Design review of a nanobody against an Arm DNA-binding domain

The starting design is a 121-residue nanobody (VHH), modelled against a helix and the neighboring strands of an Arm DNA-binding domain-containing protein from Pseudomonadota. All structures and binding changes here come from computer prediction, not laboratory measurement.

Target sequence: MLNDAKLRGAKPRDKAYKLTDSHRLYLEVKPSGGKLWRWNYSYDGKQKSMNFGIYPMVSLLDARTKRDEAYAVLC

Starting nanobody: QVQLVESGGGLVQPGGSLRLSCAASGIDISISSMGWYRQAPGKQRELVARSFVSGSTKYADSVKGRFTISRDNDKSTVYLQMNSLKPEDTAVYYCNIREIDRRLNALLDSWGQGTQVTVSS

Here is the predicted structure of the unmutated complex.
Amino acid sequence: MLNDAKLRGAKPRDKAYKLTDSHRLYLEVKPSGGKLWRWNYSYDGKQKSMNFGIYPMVSLLDARTKRDEAYAVLC
Amino acid sequence: QVQLVESGGGLVQPGGSLRLSCAASGIDISISSMGWYRQAPGKQRELVARSFVSGSTKYADSVKGRFTISRDNDKSTVYLQMNSLKPEDTAVYYCNIREIDRRLNALLDSWGQGTQVTVSS
């Protein structure tokens, strides 16, 4: 489970990496320092990833809400 | 193109009530998730209330029991009834709608311009 301290404290690395929350929601931390919310899901037998926007403009609470909304529509 | 126009803000005394309206155009709100957010000076924008396509709702703990979100799909309008208003409810209130963009594989937000609510004696 993520919290705001982990999100704010995440520093860029040479390669993009993930900070995982629950239910396939994660924050992708890019080498540039950008922090992008993504959600992994399965559709028609294919694995897909949906963009939910950029932290901190999209908060942790909003990202979790977006995950629940997208799940209800797509699954 | 989606347009959201908020109205109904104003100055009200503690304990008073206001009803905010958000008129949406360019989108079918009956199949959309819509919500109200607020931002006080020097603070981050926060969720107040959200109405999901399922018919379920979510409220911030600070407003539960005092605020009610509702919608009128025929008028393409979402409402926020605010009762028992307190000085800490003072903020700019923003309407939000979410839609999936399948080309971008993204869940996009659209925002209104906001309406000021001021609770002061």

Residues are numbered sequentially along each chain, not by an antibody scheme. The binder's CDR3 makes most of the contacts. Asn105 and Leu107 pair through their backbones with target Asn51 on a strand, while Ile100 rests on Val73 and Leu74 of the target helix. Further along that helix, binder Arg98 forms salt bridges with target Asp62 and Glu69, and binder Asp109 with target Lys66. Outside CDR3, binder Ser33, Arg50 and Phe52 gather around target Glu69, and framework Tyr37 hydrogen-bonds to target Asp62. Each variant changes the binder and is compared with the baseline, the best design up to that point.

Phe52→Leu/Leu107→Met is computed to be favorable. In CDR2, Leu52 keeps the contact with target Glu69 but gives up Thr65. Met107 retains its backbone pairing and its packing on target Phe52 and Lys66, and also reaches Ala70. Binder Ile100 gains target Met50 and Ala70, and binder Lys58 forms a salt bridge with target Asp68. Flexible methionine may fit better between strand and helix, though neither change is tested alone. Both enter the baseline.

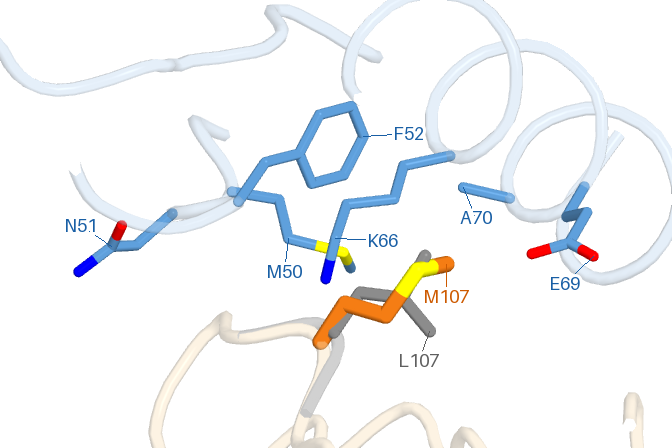
Leu107→Met beside target Asn51, Phe52, Lys66 and Ala70, with the old side chain gray, the new one orange and target residues blue. Here and below, any dashes link polar atoms that lie close in one sampled model; only those that persist from model to model count as bonds in the text.

Ser33→Lys/Arg102→Gln is expected to hurt badly. Ser33 in CDR1 hydrogen-bonds to target Glu69 in the baseline, while Arg102 in CDR3 only grazes target Tyr43 and Leu74. The variant cannot be placed reliably, so its contacts are unknown. Lysine could complement the glutamate's charge but may be too long for this spot.

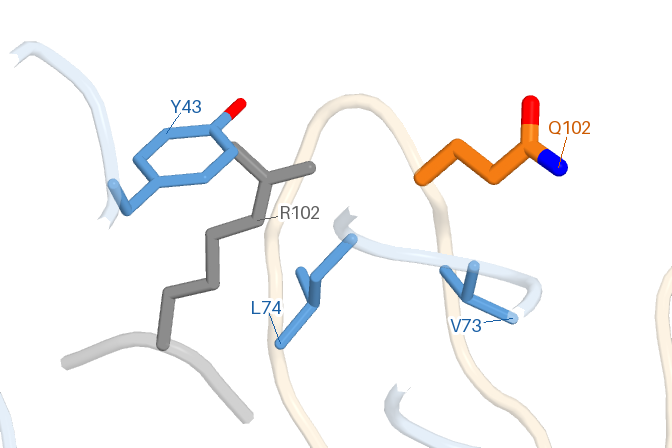
Arg102→Gln laid onto the baseline pose, near target Tyr43, Val73 and Leu74.

Arg98→Asp is computed to be strongly unfavorable. The arginine's salt bridges to target Asp62 and Glu69 give way to one with target Lys66, and the new carboxylate sits close to Glu69. Repulsion on this largely acidic stretch of helix probably outweighs the new pairing.

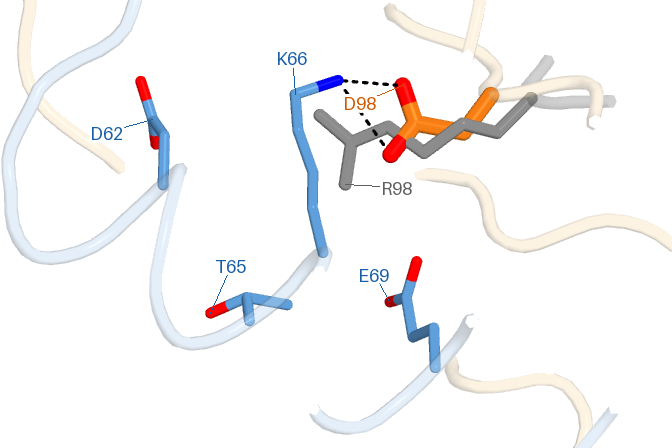
Arg98→Asp among target Asp62, Thr65, Lys66 and Glu69.

Leu52→Tyr/Asn105→Ser is expected to hurt. Tyr52 lies against target Glu69 as leucine does. Ser105 keeps the backbone bond to target Asn51 but loses the hydrogen bond to target Tyr41, presumably because it is too short. Binder Tyr37 and Lys58 also lose their links to target Asp62 and Asp68. Either change could be responsible.

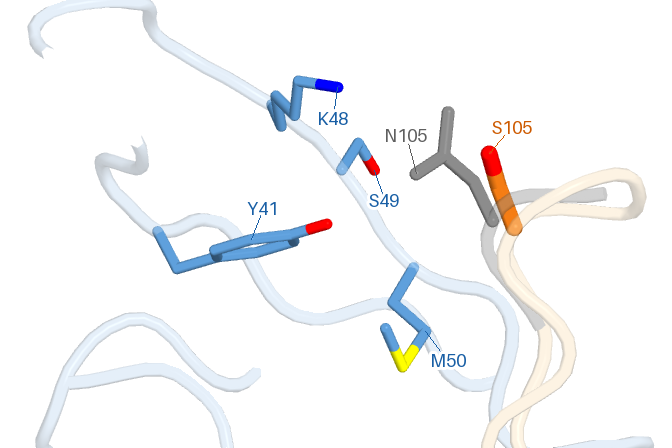
Asn105→Ser beside target Tyr41, Lys48, Ser49 and Met50.

Ser33→Leu/Arg98→Asp is computed to be very unfavorable, and no dependable model of the complex emerges. Leucine cannot make serine's hydrogen bond to target Glu69, and aspartate cannot replace arginine's salt bridges. Since Asp98 is already costly alone, this says little about Leu33.

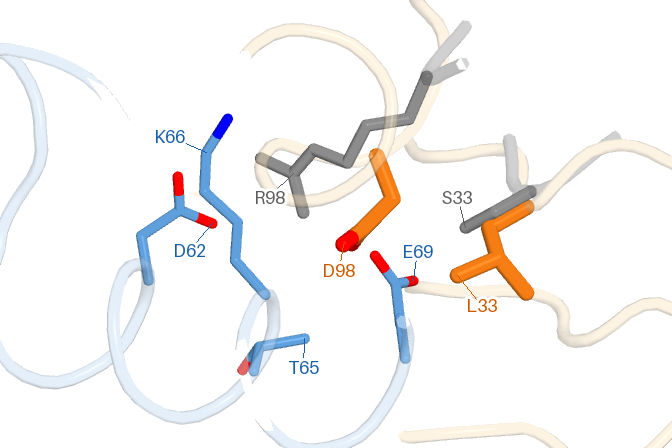
Ser33→Leu/Arg98→Asp laid onto the baseline pose, with target Asp62, Thr65, Lys66 and Glu69.

For Leu52→Lys/Arg98→Gln, the computed effect is unfavorable. Lys52 touches target Glu69 without forming a salt bridge, and Gln98 merely brushes target Lys66. Binder Arg50 and Lys58 lose their salt bridges too. The added lysine evidently does not restore the charge pairing along the helix, but the cost cannot be divided between the changes.

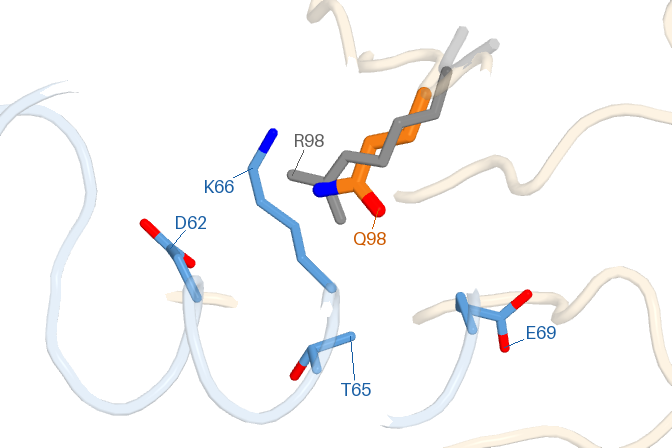
Arg98→Gln near target Asp62, Thr65, Lys66 and Glu69.

Ala106→Tyr is expected to hurt considerably. This CDR3 alanine makes only light contact with target Met50 and Asn51, and tyrosine adds no real packing. Its neighbors, binder Asn105 and Met107, both lose their backbone hydrogen bonds to target Asn51, and binder Ile100 leaves target Met50. The large ring appears to pry the loop off the strand.

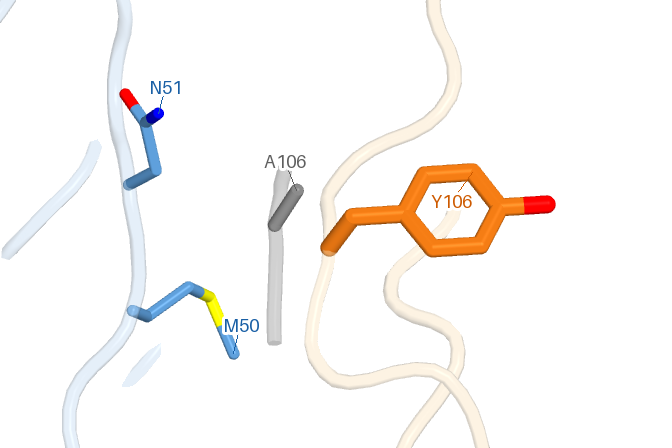
Ala106→Tyr next to target Met50 and Asn51.

Ser33→Phe/Arg102→Asn is computed to be unfavorable. Phe33 trades the hydrogen bond to target Glu69 for packing on Glu69 and Val73, while Asn102 has no lasting contact. Binder Ile100 loses target Val73, and binder Met107 loses target Ala70. The ring may compete with CDR3 for the helix surface, although the change at 102 could also contribute.

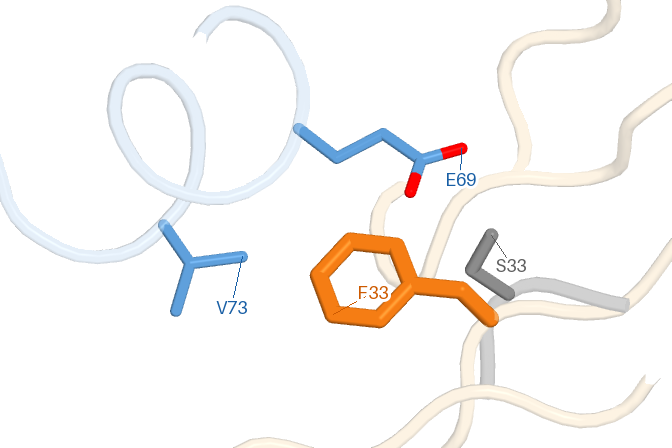
Ser33→Phe against target Glu69 and Val73.

Ser32→Asn/Glu99→His is expected to help. Neither position, in CDR1 and CDR3 respectively, holds a steady contact with the target before or after. Binder Met107 gains packing on target Glu69, while binder Arg50 and Lys58 lose their salt bridges. The contacts do not explain the gain, which might reflect loop shape or the removal of a negative charge. Both changes are carried forward.

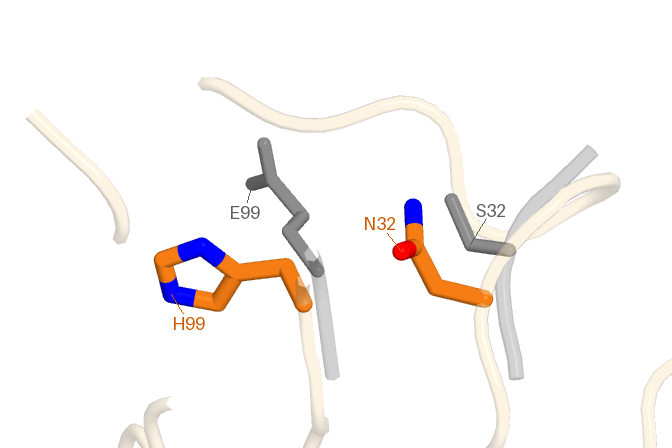
Ser32→Asn/Glu99→His, with no target residue close enough to be drawn.

Leu52→Ile/Ile100→Val is computed to be unfavorable. Ile52 keeps the contact with target Glu69. Ile100 covers target Met50, Ala70, Val73 and Leu74 in the baseline, whereas the shorter valine only skims Met50. Binder Arg50 regains its salt bridge and Arg98 adds a hydrogen bond to target Thr65, so the uncovered hydrophobic patch is the likelier cause.

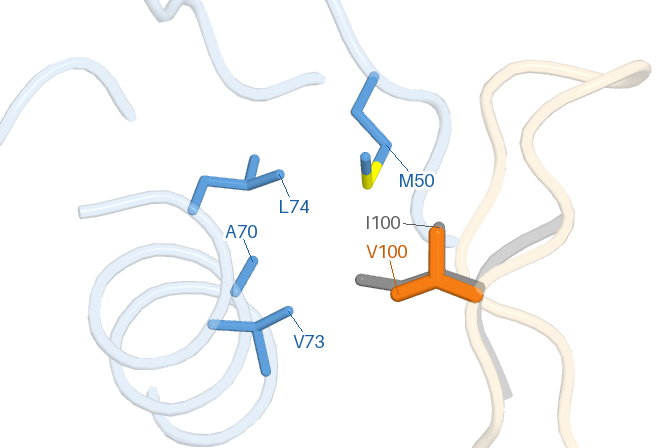
Ile100→Val facing target Met50, Ala70, Val73 and Leu74.

Asp109→Asn is expected to hurt a great deal. The amide is about the same size as the carboxylate but uncharged, and the salt bridge to target Lys66 dwindles to a faint contact. Binder Met107 loses its backbone hydrogen bond to that lysine, and binder Tyr37 its bond to target Asp62. The charge pair seems to steady the surrounding interface.

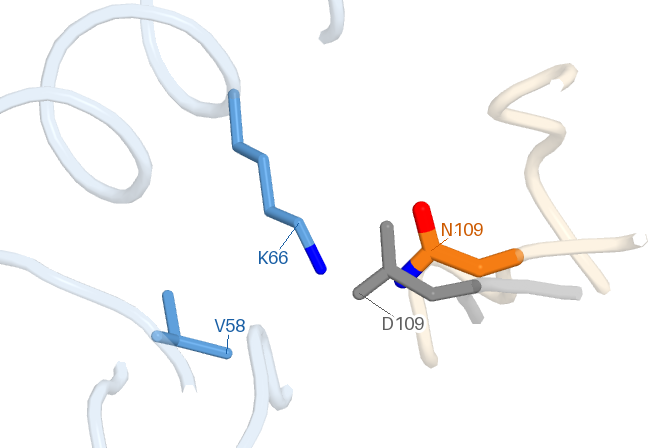
Asp109→Asn near target Val58 and Lys66.

Ile100→Leu/Asp109→Leu is computed to be strongly unfavorable, leaving the binder without a trustworthy placement. The changes reshape the side chain on the target's hydrophobic patch and remove the partner of target Lys66. Losing that charge may be explanation enough, so Leu100 cannot be judged separately.

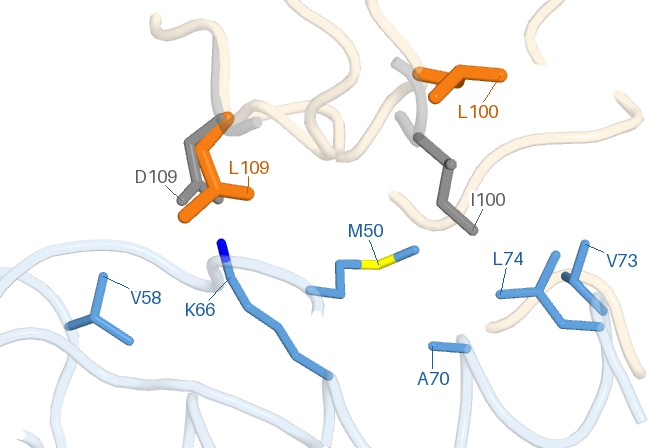
Ile100→Leu/Asp109→Leu laid onto the baseline pose, with target Met50, Lys66, Ala70, Val73 and Leu74.

Leu52→Ile/Ile100→Tyr is expected to hurt. Ile52 again stays on target Glu69, while Tyr100 holds target Met50 but loses Ala70, Val73 and Leu74. New polar contacts from binder Arg45, Arg50 and Arg98 do not compensate. A flat ring seems to suit this patch poorly, as a shorter chain does, though both variants also carry Ile52, which may share the cost.

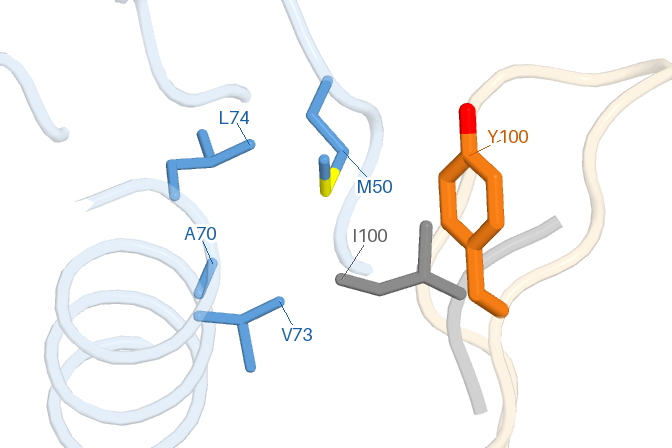
Ile100→Tyr facing target Met50, Ala70, Val73 and Leu74.

Arg98→Ser is computed to be roughly neutral, and the baseline stays. Serine gives up the salt bridges to target Asp62 and Glu69 and hardly reaches Lys66, while binder Lys58 gains a hydrogen bond to target Thr65. Arginine's attraction to the acids may be partly offset by its closeness to the positive Lys66. Its salt bridges appear dispensable here, which suggests that Asp98 suffers mainly from its own charge.

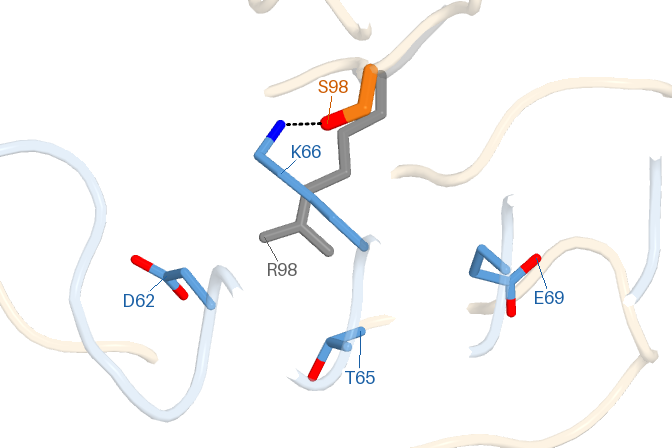
Arg98→Ser near target Asp62, Thr65, Lys66 and Glu69.

With Arg98→Glu, the computed effect is strongly unfavorable. In place of arginine's pairing with the target acids, glutamate forms a salt bridge with target Lys66 and lies close to Glu69. The hydrogen bond from binder Tyr37 to target Asp62 is lost. Set beside the tolerated serine, both acidic replacements point to charge repulsion.

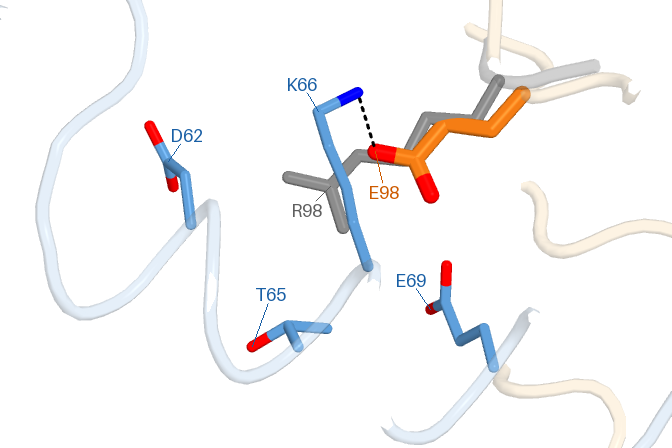
Arg98→Glu among target Asp62, Thr65, Lys66 and Glu69.

Leu52→Val is expected to help. The smaller side chain still rests on target Glu69, and the differences appear at binder Arg98. It gains hydrogen bonds to target Thr65 and the backbone of Asp62, and its charge no longer sits close to Lys66. Less bulk in CDR2 may let the binder settle better against the helix. Val52 joins the baseline.

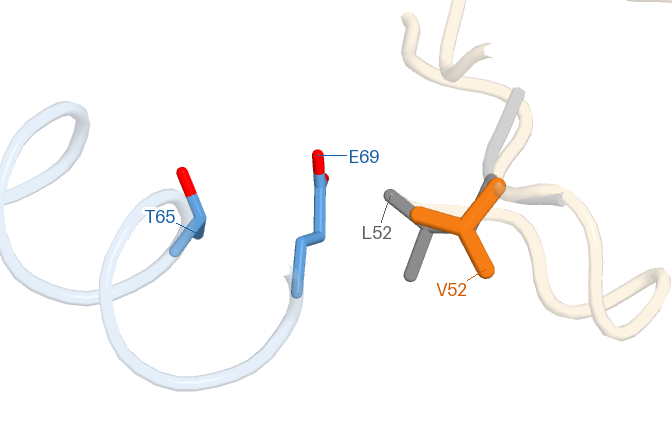
Leu52→Val beside target Thr65 and Glu69.

Asp109→Asn, now alongside Val52, is computed to be very unfavorable. The salt bridge to target Lys66 again disappears. Binder Tyr37 and Arg98 lose hydrogen bonds to target Asp62, and Val52 comes off target Glu69. The same result on two baselines supports a need for negative charge at 109.

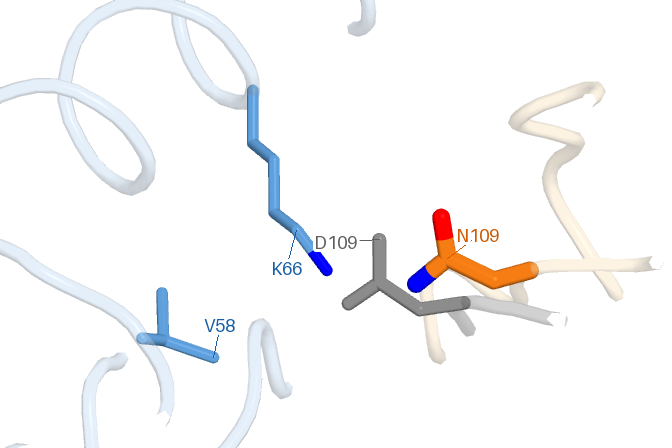
Asp109→Asn in the Val52 design, near target Val58 and Lys66.

The best design carries Ser32→Asn/Phe52→Val/Glu99→His/Leu107→Met. It is computed to be much more favorable than the start, and its interface is predicted with confidence.

Final nanobody: QVQLVESGGGLVQPGGSLRLSCAASGIDISINSMGWYRQAPGKQRELVARSVVSGSTKYADSVKGRFTISRDNDKSTVYLQMNSLKPEDTAVYYCNIRHIDRRLNAMLDSWGQGTQVTVSS

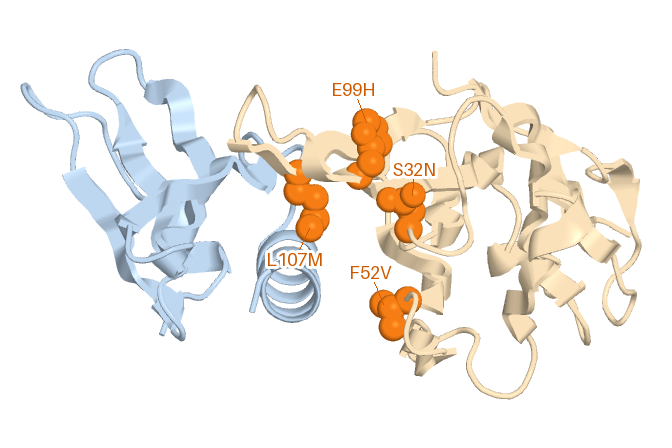
The whole final complex, with the target pale blue, the binder pale orange and side chains that differ from the start as orange spheres.

The predictions favor a binder that engages the target's strand and helix together. Along the strand, they favor a small residue at binder 106 and intact backbone pairing from 105 and 107 to target Asn51. The preferred design has Asn105 reaching target Tyr41 and Met107 lying between target Phe52 and the helix. Isoleucine at binder 100 gives the best modelled coverage of the hydrophobic patch around target Met50 and Val73.

On the helix, the clearest predicted need is an acid at binder 109 to pair with target Lys66. Binder 98 can be arginine, or serine on the baseline where it was tried. Near target Glu69, the predictions favor compact valine at binder 52 and a small hydrogen-bonding serine at 33, and the best design retains Tyr37's bond to target Asp62. They argue most firmly against neutralizing 109, placing an acid at 98 or putting a bulky ring at 106. Larger residues at 33 and replacements at 100 also fare poorly, though only combined changes support that.